# Fitting a nanobody to a DUF6894 protein

The binder covers a surface where the target's strands meet a helix, a mixture of hydrophobic side chains and many glutamates. The target is a DUF6894 domain-containing protein from Phyllobacterium sp. 628, and the binder is a nanobody, numbered sequentially along its chain.

Target sequence: MPKFRFVFHEETEREEVTDIELRDHEEALAEARRAALETIIDEVLEGNDPTRWVVRVYNDTEQLIGTIFFVDLLSSAPNPPGL

Starting nanobody: QVQLQESGGGLVQAGGSLRLSCAASGTTSSISTMGWYRQAPGKERELVAGISRRGFAFYADSVKSRFTISRDNAKNTVYLQMNSLKPEDTAVYYCAAKRSGSRTYSYWGQGTQVTVSS

This is the structural model for those sequences.
Amino acid sequence: MPKFRFVFHEETEREEVTDIELRDHEEALAEARRAALETIIDEVLEGNDPTRWVVRVYNDTEQLIGTIFFVDLLSSAPNPPGL
Amino acid sequence: QVQLQESGGGLVQAGGSLRLSCAASGTTSSISTMGWYRQAPGKERELVAGISRRGFAFYADSVKSRFTISRDNAKNTVYLQMNSLKPEDTAVYYCAAKRSGSRTYSYWGQGTQVTVSS
């Protein structure tokens, strides 16, 4: 089963989660999106603004297979009522 | 510099649940990502879940939707909630941690046995 590396760029910090076995690229990108959405919810509830954060997903040959931009997840939310 | 202590392993029937804990001590400010590996007899050690300092959680396909990893940074502790356990989840579970900036896990616990009977 292929392995993936998730690289998070958060303000001034960079963190990695490595060795995650997932079926394919599509599952890896879906997992990255899920993790980003959960993090957005937590950070907003804490009064933080994760708009500039990104997650990059790499396969086991160090090829970038996709990037999740947190701003894109936030911009897909419904418009506030009355605006 | 960092010591990891697992707890919560044991014997459980298939379909049951267990919660593993891993407490970190020492120079814990140097820790970034934490995770849970498992190793069954005759198999290679595999990562089942990983979590960043910020709380980004990821799961291997084999445990996705059944296991939940969480982290309490104030207590320097990581948890693995294991639901809907199967006999194939039987393994020694190891807590592991990375140093900041490292791609590899440098710190390892002693392991805790999880046995799932059918």

The structures are computational predictions, and every outcome is calculated from their interfaces rather than measured.

## 1. Arg53 to Tyr

Binder Arg53, in CDR2, makes a backbone hydrogen bond to target Glu15. What happens if it becomes Tyr?

The design is predicted to bind worse than the start. It cannot be placed reliably on the target. Tyrosine keeps the backbone, so the loss may lie in removing a positive charge from acidic surroundings.

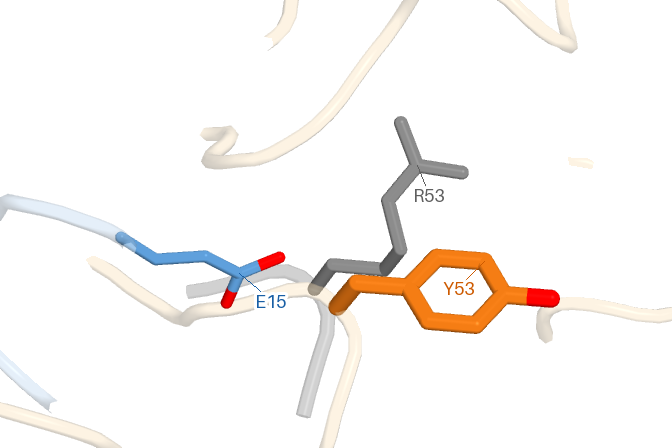
Arg53 to Tyr beside target Glu15, with the old side chain gray, the new one orange and target residues blue. Here and below, any dashes link polar atoms that lie close in one sampled model; some don't hold up in repeat predictions, and the text doesn't count them.

## 2. Ile51 to Leu

Binder Ile51, also in CDR2, only grazes target Val17. Does changing it to Leu matter?

The substitution is expected to reduce affinity. No dependable complex emerges. So faint a contact explains little, though isoleucine's branching may help support the loop.

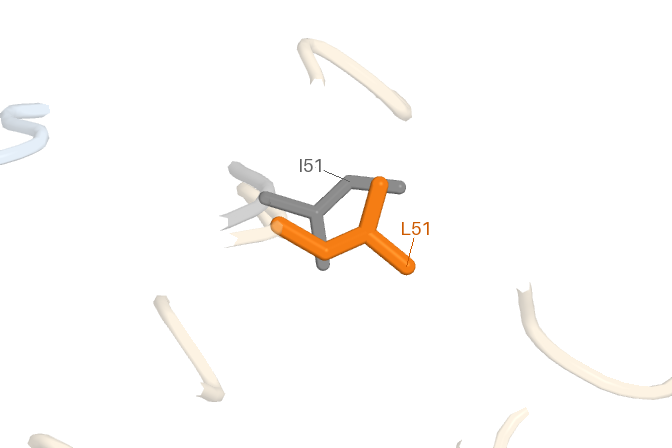
Ile51 to Leu, with no target residue near enough to draw.

## 3. Ser52 to Asp

Next along CDR2, Ser52 rests against target Glu15. How does Asp fare in its place?

It is computed to be unfavorable, and the start remains the running best. The binding geometry is uncertain, but the new carboxylate would plausibly repel Glu15.

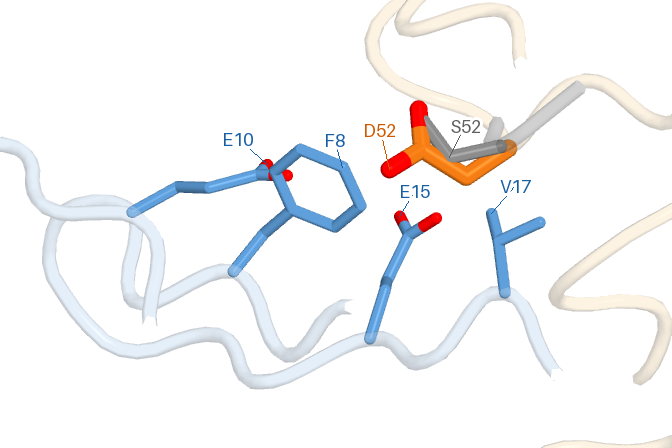
Ser52 to Asp, overlaid on the earlier pose, with target Phe8, Glu10, Glu15 and Val17.

## 4. Ser52 to Phe, Arg99 to Glu

What if binder Ser52, beside target Glu15, becomes Phe, while Arg99, a CDR3 residue with no lasting target contact, becomes Glu?

This design is predicted to bind far better, and both substitutions enter the running best. Phe52 lies against target Phe8, Glu15, Glu16 and Val17, while Glu99 finds no partner. Elsewhere, binder Arg54, Phe56 and Tyr59 gain contacts with target Phe8, Ala36 and Glu31, respectively, and hydrogen bonds to target Thr18 and Asp19 disappear. The ring probably buries hydrophobic surface that serine leaves open, although the two substitutions are not tested apart.

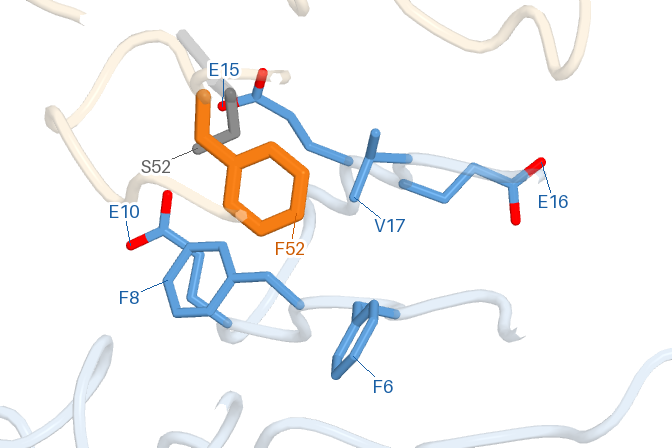
Ser52 to Phe among target Phe6, Phe8, Glu10, Glu15, Glu16 and Val17.

## 5. Arg53 to Glu

Binder Arg53 still has its backbone hydrogen bond to target Glu15. What does reversing its charge with Glu do?

Predicted affinity falls. The bond survives, but Glu53 sits near the similarly charged Glu15, and binder Thr33 loses its own backbone bond to that residue. Together with the tyrosine result, this suggests a preference for positive charge here.

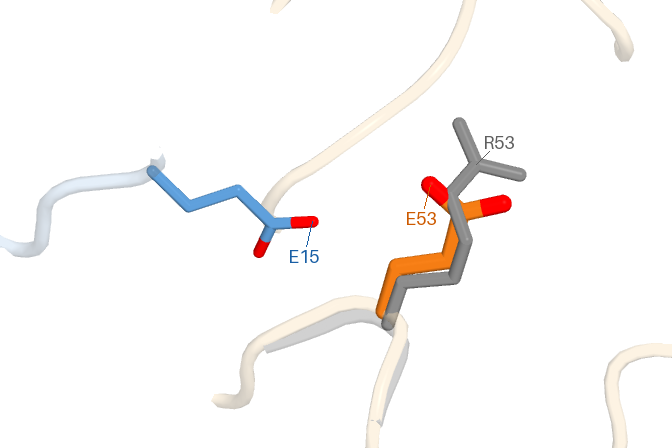
Arg53 to Glu beside target Glu15.

## 6. Ser32 to Gly, Phe52 to Glu, Tyr59 to Lys

Binder Ser32, in CDR1, touches target Glu15, and Phe52 covers the patch around target Phe8 and Val17. Tyr59, in CDR2, leans on target Arg34 and makes a backbone hydrogen bond to Glu31. What follows when they become Gly, Glu and Lys, respectively?

The combination is computed to be strongly unfavorable. It yields no trustworthy arrangement on the target. Putting an acid on a hydrophobic patch flanked by glutamates is a likely cause, but the other substitutions may contribute.

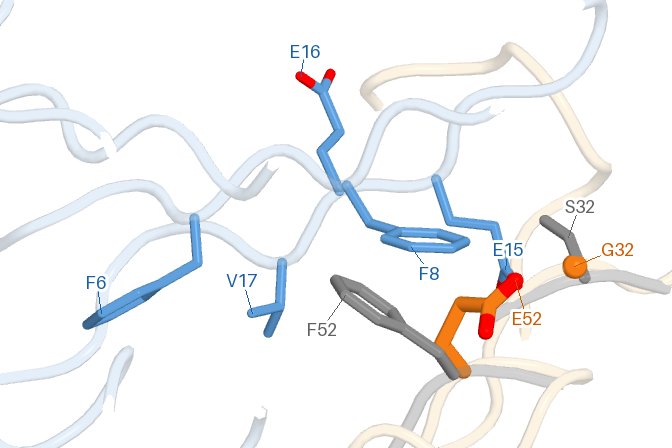
Phe52 to Glu and Ser32 to Gly, overlaid on the earlier pose, with target Phe6, Phe8, Glu15, Glu16 and Val17.

## 7. Ser100 to Gly, Tyr105 to Phe, Ser106 to Asp

In CDR3, Tyr105 brushes target Val17, while Ser100 and Ser106 make no consistent contact. How does a design with Gly100, Phe105 and Asp106 compare?

It is expected to enhance affinity and becomes the running best. Phe105 still only brushes Val17, and the other two remain unengaged. Target Glu15 trades its hydrogen bonds with binder Thr33 for a backbone bond with Arg54. These contacts do not clearly explain the gain or single out a substitution.

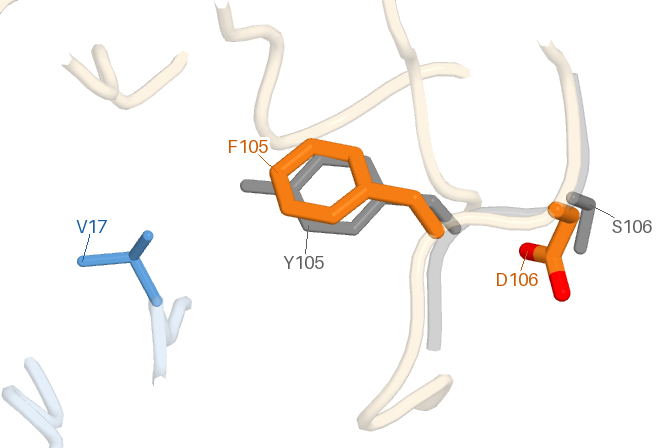
Tyr105 to Phe and Ser106 to Asp, with target Val17.

## 8. Phe52 to Glu, Tyr59 to Phe, Arg103 to Lys

Binder Phe52 covers target Phe8 and Val17, Tyr59 meets target Glu31 and Arg34, and CDR3's Arg103 forms salt bridges with target Glu16 and Glu62. What comes of Glu, Phe and Lys in their respective places?

The design is predicted to bind far worse. The nanobody sits differently, with Glu52 touching only target Val17 and neither Phe59 nor Lys103 holding a contact. Both designs containing Glu52 fare badly, which casts suspicion on it without isolating it.

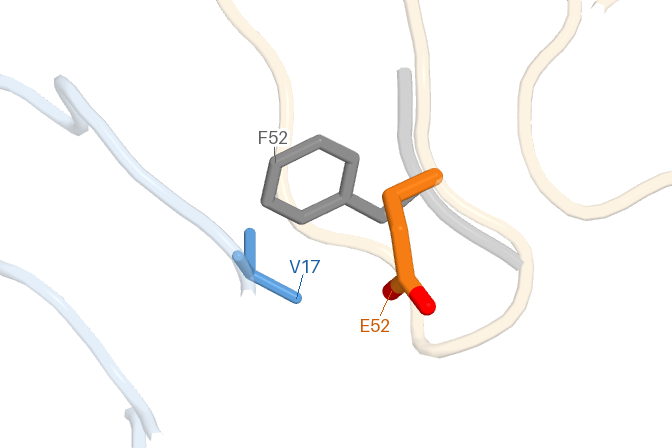
Phe52 to Glu near target Val17, with the old binder overlaid on the new pose.

## 9. Thr104 to Asp

Binder Thr104, in CDR3, has no regular partner on the target. Does Asp there make a difference?

Predicted affinity is about the same, so the running best keeps Thr104. Asp104 is equally unengaged, which probably explains why its charge is tolerated.

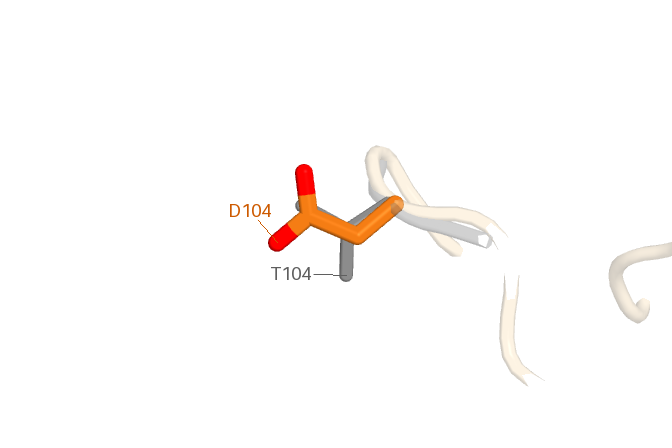
Thr104 to Asp, with no target residue within drawing range.

## 10. Phe58 to Trp

Binder Phe58, in CDR2, nestles against target Phe6, Val17, Ile20 and Ala35. How does the larger ring of Trp do?

The substitution is computed to be roughly neutral and is not kept. Trp58 retains those contacts and adds target Ala32, while Glu15's hydrogen bonding shifts from binder Arg54 back to Thr33. Either large aromatic seems to cover this patch adequately.

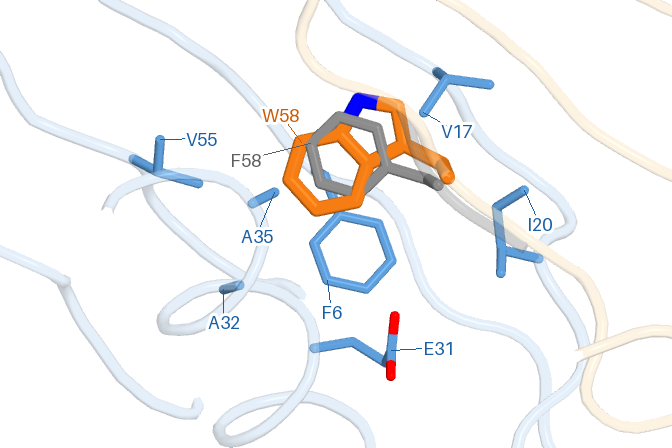
Phe58 to Trp among target residues including Phe6, Val17, Ile20, Ala32 and Ala35.

## 11. Ser29 to Phe

Binder Ser29, in CDR1, makes no persistent contact with the target. What does Phe do there?

This design is predicted to bind better and takes over as the running best. Phe29 does not engage the target either. Binder Thr33 gains hydrogen bonds to target Glu15 and Arg54 settles against target Glu10, while a few other contacts lapse. Any benefit appears indirect, perhaps through the shape of CDR1.

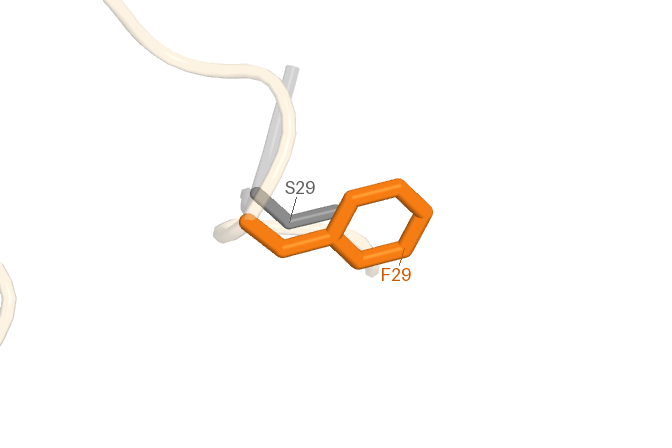
Ser29 to Phe, with no target residue close enough to show.

## 12. Arg54 to Leu, Lys98 to Tyr, Arg103 to Asn

Binder Arg54, in CDR2, lies on target Phe8 and Trp53 and forms salt bridges with Glu10 and Glu43. In CDR3, Lys98 bonds to the backbone of target Glu16, and Arg103 pairs with target Glu16 and Glu62. What if they become Leu, Tyr and Asn, respectively?

Together they are expected to reduce affinity greatly. Leu54 keeps the packing but not the salt bridges, Tyr98 loses contact, and Asn103 scarcely reaches Glu16. Removing three positive charges facing an acidic surface is the likely cost, though their shares are unknown.

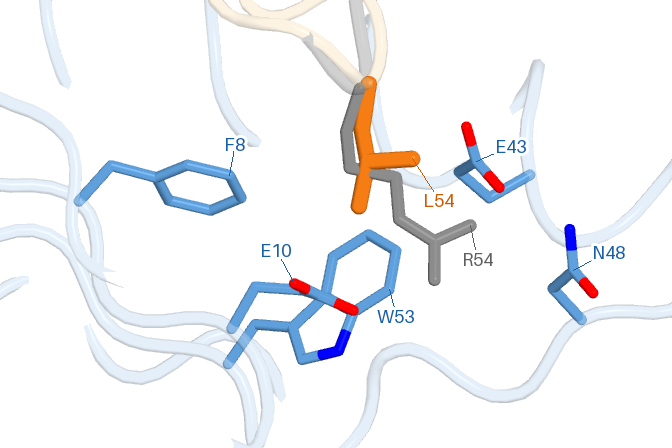
Arg54 to Leu with target Phe8, Glu10, Glu43, Asn48 and Trp53.

## 13. Phe52 to Tyr

Binder Phe52 contacts target Phe8, Glu15, Glu16 and Val17. What is the effect of Tyr, which adds just a hydroxyl?

Predicted binding is far worse. The nanobody shifts to another pose, with Tyr52 against target Val17 and Ile20. The original site may lack room or a partner for the hydroxyl, consistent with a preference for a nonpolar ring.

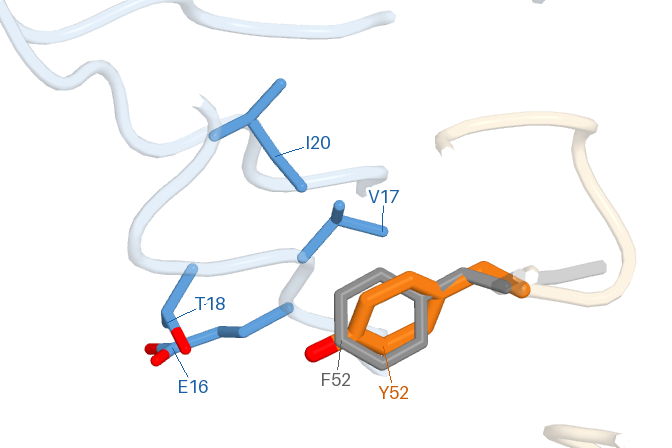
Phe52 to Tyr, with the old binder overlaid on the new pose, near target Glu16, Val17, Thr18 and Ile20.

## 14. Arg53 to Tyr, Ser102 to Lys

Binder Arg53 now forms a salt bridge with target Glu13 alongside its backbone bond to Glu15, and CDR3's Ser102 skims target Glu16. How do Tyr53 and Lys102 fare together?

The pair is computed to be highly unfavorable. The model settles on no convincing placement. Losing the salt bridge would fit the earlier results at position 53, although Lys102 is never tested alone.

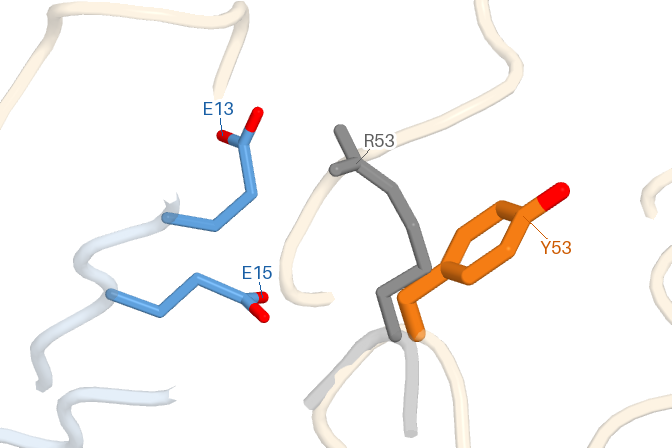
Arg53 to Tyr, overlaid on the earlier pose, with target Glu13 and Glu15.

## 15. Phe58 to His

In the running best, Phe58 rests on target Phe6, Val17 and Ile20. What happens with His, another flat ring?

A large drop in affinity is predicted. The new contacts cannot be read with confidence, but histidine is smaller and more polar, probably a poor match for these hydrophobic neighbors.

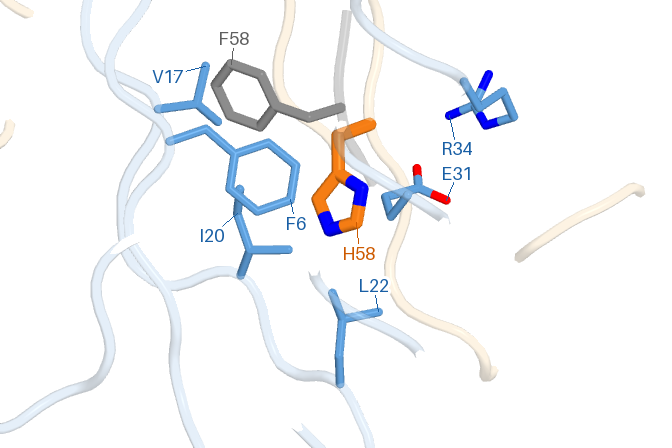
Phe58 to His with target Phe6, Val17, Ile20, Leu22, Glu31 and Arg34.

## 16. Phe58 to Ala

And if binder Phe58, on that same patch of target Phe6, Val17 and Ile20, becomes Ala?

This design is also predicted to bind far worse. Its position on the target is unresolved. Alanine is nonpolar but tiny, so the site appears to need bulk as well as hydrophobicity.

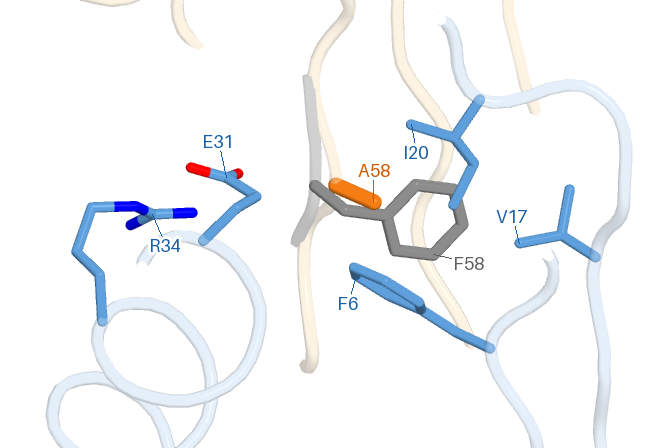
Phe58 to Ala, overlaid on the earlier pose, with target Phe6, Val17, Ile20, Glu31 and Arg34.

## What this target wants

The best overall is design 11, predicted to bind far better than the start, with a confidently modelled interface. It carries Ser29 to Phe, Ser52 to Phe, Arg99 to Glu, Ser100 to Gly, Tyr105 to Phe and Ser106 to Asp.

Final nanobody: QVQLQESGGGLVQAGGSLRLSCAASGTTFSISTMGWYRQAPGKERELVAGIFRRGFAFYADSVKSRFTISRDNAKNTVYLQMNSLKPEDTAVYYCAAKEGGSRTFDYWGQGTQVTVSS

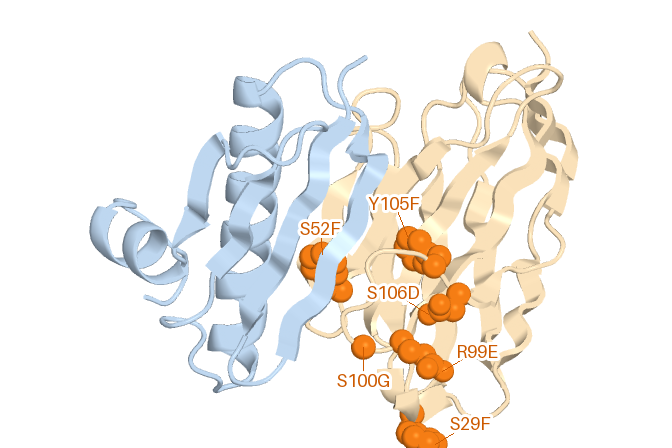
The final complex, with the target pale blue, the binder pale orange and side chains that differ from the start as orange spheres.

The predictions favor an interface led by CDR2, with hydrophobic rings at its center: Phe at binder position 52, against target Phe8 and Val17, and Phe or Trp at 58, against target Phe6, Val17 and Ile20. Binder Phe56 also packs broadly, though it is never varied.

Around these rings they favor positive side chains, with binder Arg53 facing target Glu13, Arg54 facing Glu10 and Glu43, and Arg103 facing Glu16 and Glu62. Of these arginines, only Arg53 is tested alone. They also favor keeping binder Ile51, Phe29 and the combination of Gly100, Phe105 and Asp106, for reasons the contacts leave unclear.

They disfavor acids at binder position 52 or 53, tyrosine at either, a small or polar residue at 58, and removing the positive charges at 54, 98 and 103 together. Added negative charge appears acceptable where it stays clear of the target.